Interviewer: How does an antibody grip a surface where greasy side chains lie among charges of both signs? That is the problem posed by the strands and helix of this archaeal lipoate--protein ligase.

The target sequence is: MKIGIYEYKAKKGLIRATVSLFDDSIEVKITGDFLIFPEDMVWELENSLRGIKPEEELISRKVEEVLSNATMIGCTVDDFKKTIIGALREVVP

The starting antibody Fv is: VH: QVQLVQSGAEVKKPGASVKVSCKAFGYTFTKPYMHWVRQAPGQGLEWVGWILPSNGATKYAQKFQGRVTMTRDTSISTAYMELSRLRSDDTAVYYCAREGSKVGFISSFVWGQGTMVTVSS VL: DIQMTQSPSSVSASVGDRVTIACRASQDIYDDLNWYQQRPGKAPQLLIYAANKLKSGVPSRFSGSGSGTDFTLTINSLQPEDFATYYCQQDIIFLLTFGGGTKLEIK

The two are predicted to dock like this:
């Protein structure tokens, strides 16, 4: 199992993504110091990414789908995409 | 206040089954994963598996595959773990543990109080 | 999988002693390590998160250090309530993985 970590400094916050690669699927753990409402949206995002294929476009679509229903302060959907994809690139050639 | 309240202690004979419940309070039950962990007397903590309450998806540790079933009832915010074909070495305290918060770099599980299951002849 | 190895498995110590407990991960887990305290008959309680950060309400005699694969829990000036079992737990992936535990007993 390979693990990649990426931290991204948003306008008002810090986003950390940890990507774990299991054979042909991933898990993504999201941590950091950021404001997102409702707060359980982080679990929704993580759940949506558990077990999917390690593909940047698929991840980008999932992030957009989930976070389109969230309110974020000092960070954006793109900040989360960049963070997660940054972590993915550490475990996928 | 987040709290997990488990069913009471059970005494079972070898070959029987046990079903432990874990009722959740103070958070949206369907969103975080619920884990089950056991601890035999004088031993360390052993992961049994998890369930995602929203859709009922599960994953079990290999040694429990075929003997454990995790379910939930979202209408009463309750998770269940059933272990069948009990053996004396299944004697343990069984804990439910909700996956931790993802905000503020704190990722700690919230634990139930534990349910003692004793398997004896 | 990530394996967590604790040492020693038990320690005998007296009130007022300083104790250190080691934890090693089978691969780099950065600073994603938690320490739990478990008193007899109770569920584990979070003590330290992110390797070295004390959970609110935890006495300052507890401290954590390390990163990568090697981590240490230190208890300064042991108190009677500190005689318990201590577990490290990796927090980098969702799988709940603990070390084997270290039982701290009164000498």

Designer: All structures and binding effects here are computed, and none is measured. Numbering runs sequentially along each chain, without an antibody scheme. I call antibody residues heavy-chain or light-chain; the rest are the target's.

Interviewer: Heavy-chain F105 rests against target L14, R16, T31 and G32. Briefly, F105D and binding?

Designer: No predicted effect to speak of, so the start remains our working design. Aspartate makes no lasting contact, which suggests the ring is dispensable here.

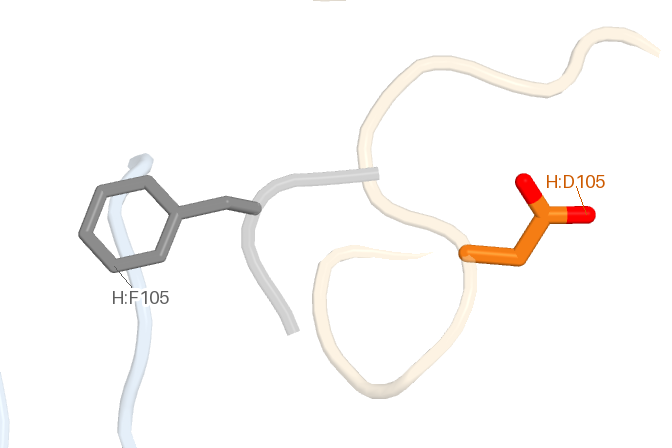
Heavy-chain F105D, old side chain gray and new orange, with no target residue (otherwise blue) near enough to draw. These views use one predicted model apiece and draw its polar contacts as dashes; some don't hold up in repeat predictions, and the text doesn't count them.

Interviewer: The backbone of heavy-chain G100 hydrogen-bonds to target W43. Is the target held less tightly after G100H?

Designer: No, about equally tightly in the prediction, so glycine stays. Histidine only grazes W43, but heavy-chain E99 gains a hydrogen bond there, perhaps compensating.

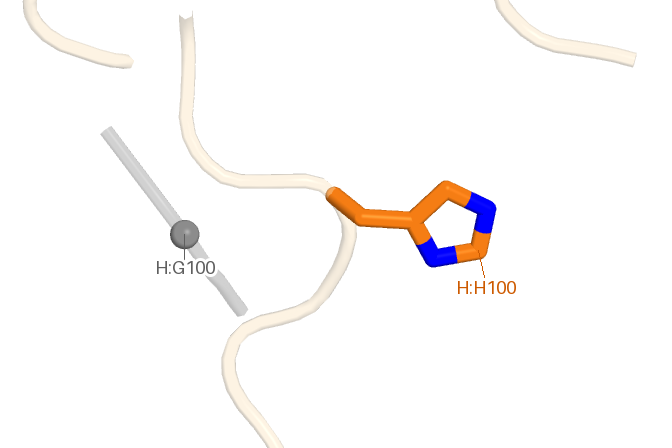
Heavy-chain G100H, with no target residue near enough to draw.

Interviewer: Heavy-chain P32 touches target W43, while heavy-chain K102 lies against V42, W43 and E46, near the like-charged K29. Would I regret ordering P32E+K102Y?

Designer: Probably; predicted binding gets far worse. The mutant has no reliable placement on the target, so contacts can't tell us which mutation is responsible.

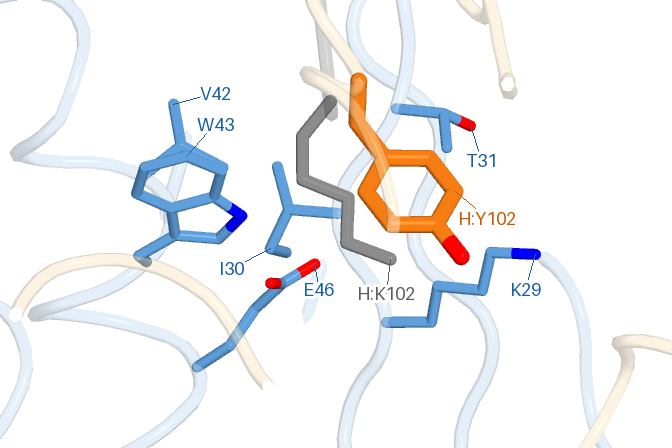
Heavy-chain K102Y, overlaid on the earlier pose beside target K29, V42, W43 and E46.

Interviewer: Light-chain F94 covers target E27, V28, K29, E46 and R50. What is the net effect of heavy-chain K102V + light-chain F94Q?

Designer: A predicted loss in binding. Valine reaches only V42, and glutamine just brushes K29 and E46. Reduced packing at either position could explain it.

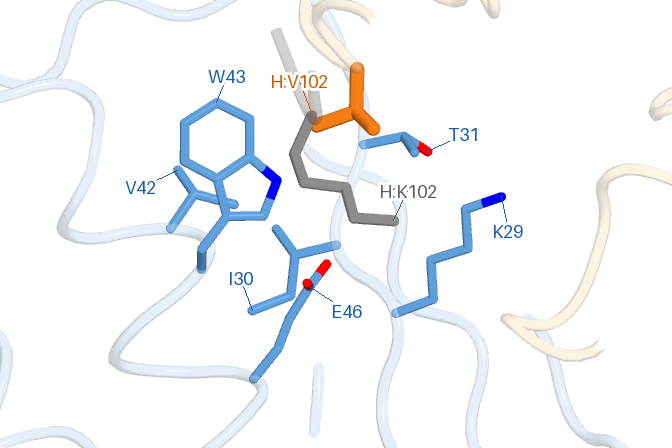
Heavy-chain K102V with target K29, V42, W43 and E46.

Interviewer: Heavy-chain R98 leans on target W43. What does R98S do to binding?

Designer: Essentially nothing, as modelled, so arginine stays. Serine loses the contact, which apparently contributes little.

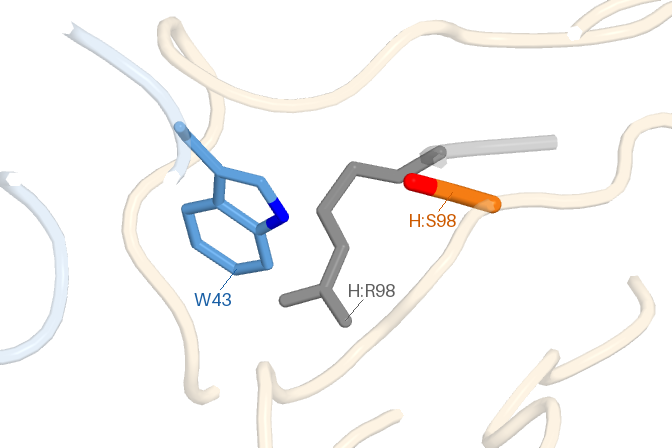
Heavy-chain R98S with target W43.

Interviewer: Heavy-chain K31 salt-bridges target D40 and contacts W43 and N47; heavy-chain Y33 touches R50. Does K31H+Y33D loosen binding?

Designer: No, predicted binding is about level, and neither is kept. Histidine hydrogen-bonds to D40 and retains the other contacts, while aspartate salt-bridges R50. These look like comparable trades.

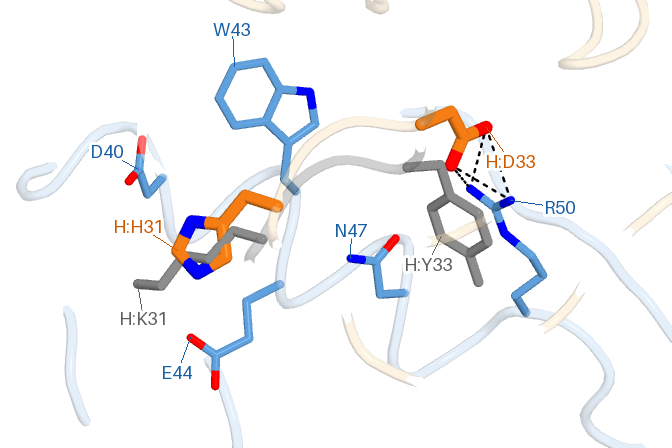
Heavy-chain K31H+Y33D with target D40, W43, N47 and R50.

Interviewer: Light-chain I92 sits on target strand residues I3 and T18, and light-chain I93 on M1. Is I92W+I93T an order I'd regret?

Designer: Probably; computed binding is far worse, with no dependable pose. Tryptophan may be too bulky, though this pair can't establish that.

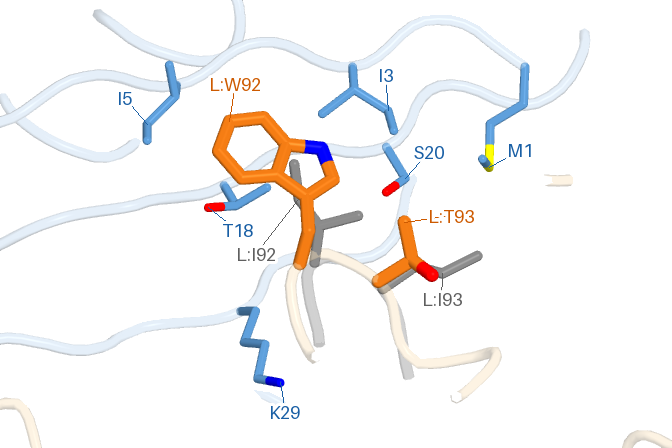
Light-chain I92W+I93T with target M1, I3, T18 and K29.

Interviewer: Light-chain D32 salt-bridges target R16, and heavy-chain K102 still lies against the helix. What is the net effect of heavy-chain K102R + light-chain D32F?

Designer: A predicted gain in binding, making this the working design. Arginine keeps the helix contacts and adds an E46 salt bridge, packing against K29 and I30, and a backbone hydrogen bond to G32. Phenylalanine trades the R16 salt bridge for packing against I5 and R16. Either mutation, or both, could be helping.

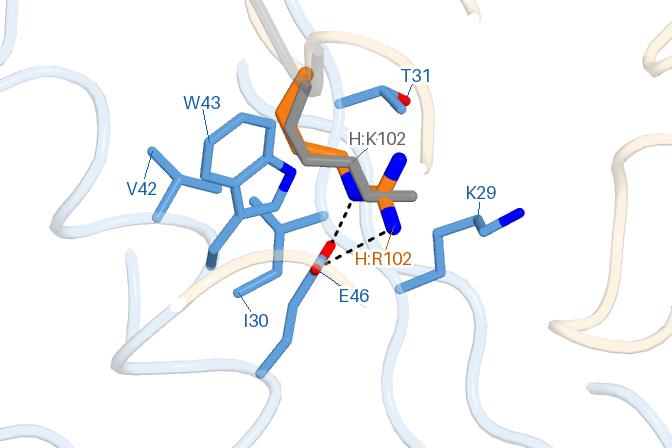
Heavy-chain K102R with target K29, I30, V42, W43 and E46.

Interviewer: Light-chain I92 still touches target I3 and T18. Briefly, I92D and binding?

Designer: It greatly impairs predicted binding, and no trustworthy pose emerges. Burying a charge against the hydrophobic I3 is probably costly.

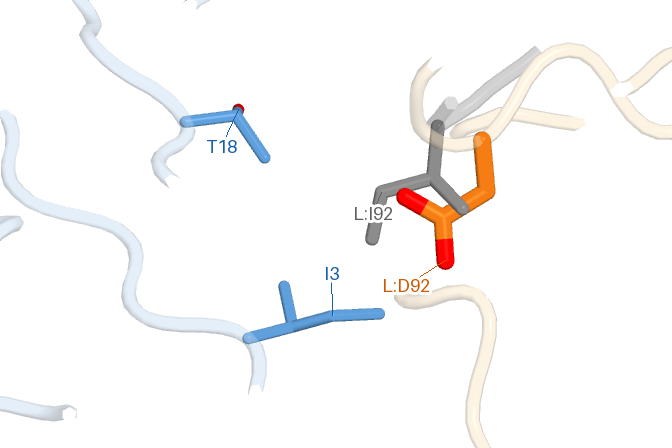
Light-chain I92D with target I3 and T18.

Interviewer: Heavy-chain R102 spans strand and helix, while light-chain I92 covers that same patch. Is the target held less tightly after R102K+I92L?

Designer: Yes, less tightly, as modelled. Leucine preserves the I3 and T18 contacts. Lysine keeps the E46 salt bridge but loses K29, I30 and G32. That points toward arginine's broader reach, although leucine's shape may also matter.

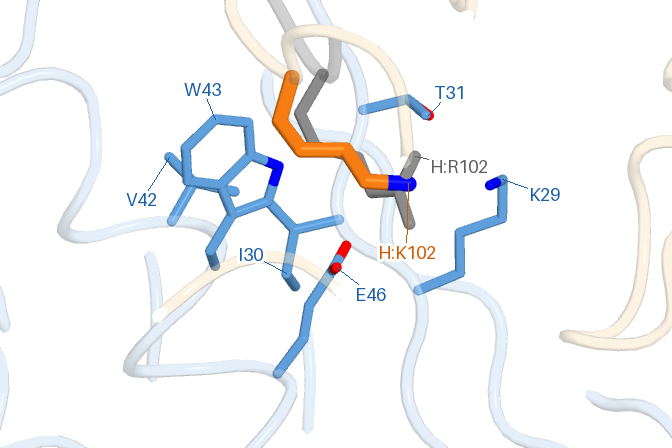
Heavy-chain R102K with target K29, I30, V42, W43 and E46.

Interviewer: Heavy-chain G104 pairs backbone to backbone with target G32. Would I regret ordering G104L?

Designer: Not really; expected binding is about unchanged, and glycine stays. Leucine keeps the hydrogen bond and also touches D33, so there seems to be room for a side chain but little reward.

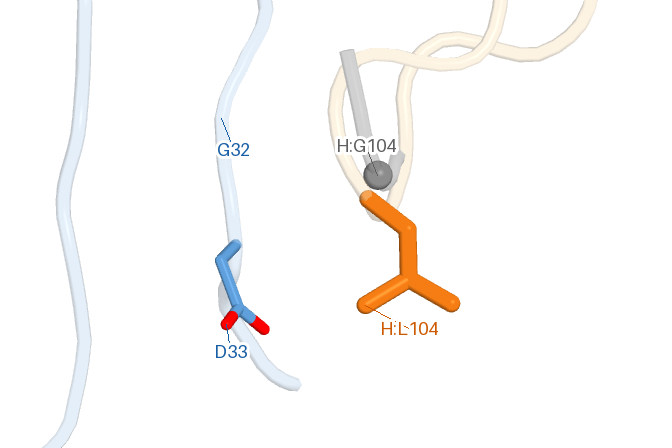
Heavy-chain G104L with target G32 and D33.

Interviewer: What is the net effect of light-chain I92S, again at the contact with target I3 and T18?

Designer: A large predicted loss in binding. Serine leaves I3 and only skims T18 and K29, while several heavy-chain contacts rearrange. It is probably too small and polar for this patch.

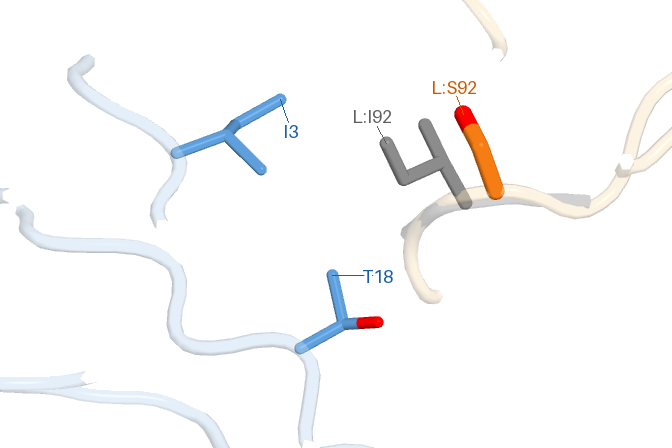
Light-chain I92S with target I3 and T18.

Interviewer: Light-chain I92 holds that patch, and light-chain F94 lies across target E27, V28, K29 and E46. Briefly, I92D+F94N?

Designer: It sharply impairs predicted binding and leaves the pose uncertain. I92D does that alone, so we can't judge F94N.

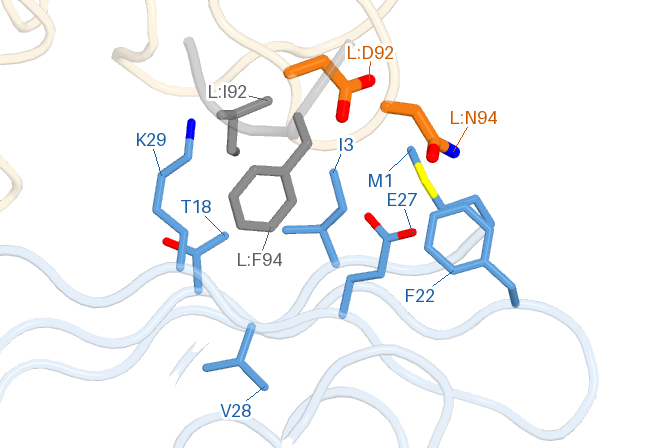
Light-chain I92D+F94N with target I3, T18, E27, V28 and K29.

Interviewer: Light-chain I93 touches target M1, and its backbone hydrogen-bonds to K29. Does I93T loosen binding?

Designer: No, it is predicted to tighten it, and joins the working design. Threonine gives up M1 but keeps the K29 bond. Heavy-chain Y33 gains W43 and E46, and heavy-chain N55 gains N47, while some other helix contacts disappear. The benefit may be indirect, through a shifted fit. It also implicates tryptophan in light-chain I92W+I93T, though the background differs.

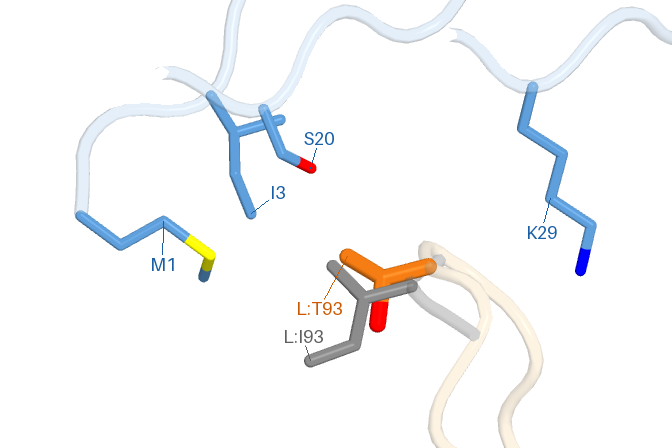
Light-chain I93T with target M1, I3, S20 and K29.

Interviewer: Heavy-chain F105 now contacts target L14, R16, G32 and D33, and light-chain F94 still covers E27 through K29 and E46. Would I regret ordering F105Y+F94I?

Designer: Probably; modelled binding gets worse. Tyrosine finds no stable contact, and isoleucine trades the ring's packing for R50 and a backbone hydrogen bond to E27. Since heavy-chain F105D is tolerated in the starting design, I suspect the light-chain mutation, but it isn't isolated.

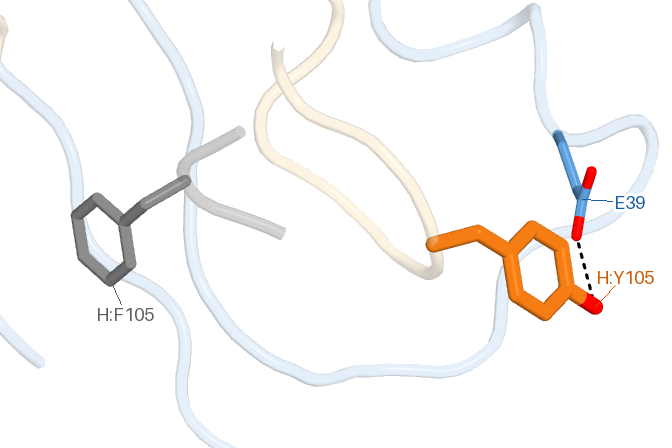
Heavy-chain F105Y with target E39.

Interviewer: Heavy-chain S101 hydrogen-bonds to target E39, while heavy-chain R102 contacts K29, I30, V42, W43 and E46. What is the net effect of S101K+R102W?

Designer: No appreciable change in predicted binding, so neither is kept. Lysine rests against E39, and tryptophan against T31, G32, F34 and V42. New packing may offset the lost E46 salt bridge.

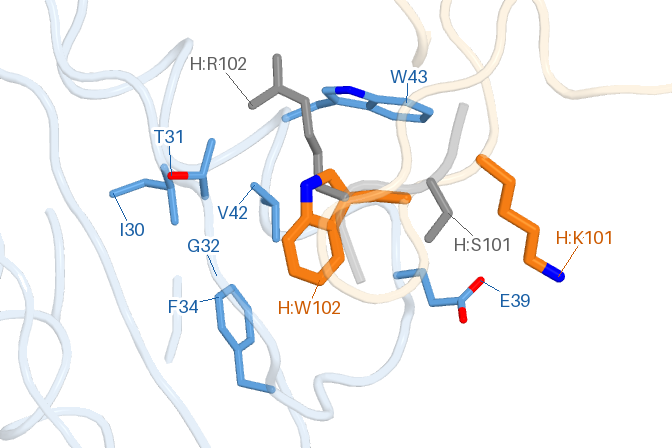
Heavy-chain S101K+R102W with target T31, G32, F34, E39 and V42.

Interviewer: Heavy-chain E99 only brushes target W43. Briefly, E99T and binding?

Designer: It severely impairs predicted binding. Threonine makes no lasting contact, and heavy-chain Y33 and N55 lose their holds on the helix. Glutamate's own slight contact doesn't explain so large a drop; it may support the neighbouring loops.

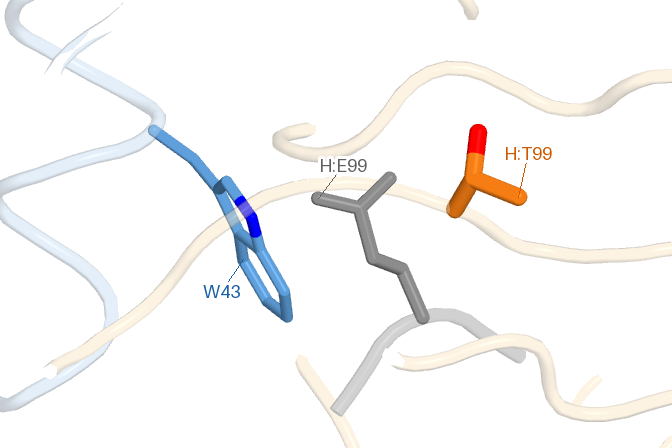
Heavy-chain E99T with target W43.

Interviewer: Which design comes out best overall?

Designer: The one carrying heavy-chain K102R and light-chain D32F+I93T. It is predicted to bind far better than the start, with a confidently modelled interface.

Its sequence is: VH: QVQLVQSGAEVKKPGASVKVSCKAFGYTFTKPYMHWVRQAPGQGLEWVGWILPSNGATKYAQKFQGRVTMTRDTSISTAYMELSRLRSDDTAVYYCAREGSRVGFISSFVWGQGTMVTVSS VL: DIQMTQSPSSVSASVGDRVTIACRASQDIYDFLNWYQQRPGKAPQLLIYAANKLKSGVPSRFSGSGSGTDFTLTINSLQPEDFATYYCQQDITFLLTFGGGTKLEIK

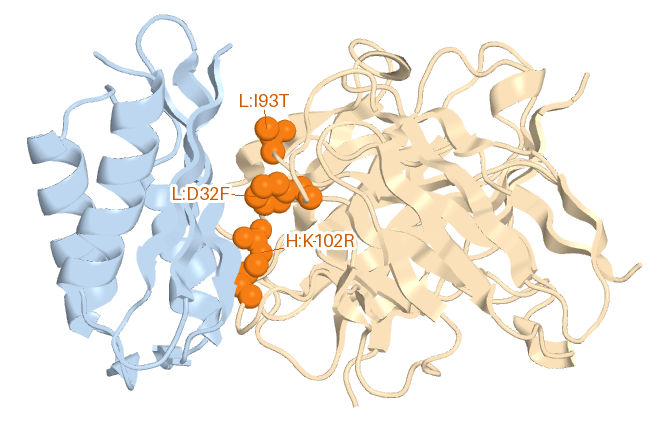
The final complex, target pale blue and binder pale orange, with side chains that differ from the start as orange spheres.

Interviewer: So what does this target want from a binder?

Designer: Along the strands, the predictions favor hydrophobic packing: isoleucine at light-chain 92 against target I3, and probably phenylalanines at light-chain 94, over E27 through K29, and light-chain 32, over I5 and R16. Between strand and helix, they favor arginine at heavy-chain 102, reaching E46, though tryptophan paired with heavy-chain S101K does about as well. The evidence for that arginine and both rings comes only from paired mutations.

They also favor the smaller, polar threonine at light-chain 93 and keeping heavy-chain E99, both of which may help heavy-chain Y33 and N55 meet the helix. Heavy-chain 98, 100, 104 and 105 each tolerate a substitution without predicted gain. Avoid charged, small polar and probably very bulky residues at light-chain 92, and don't assume a residue is free to change because it hardly touches the target.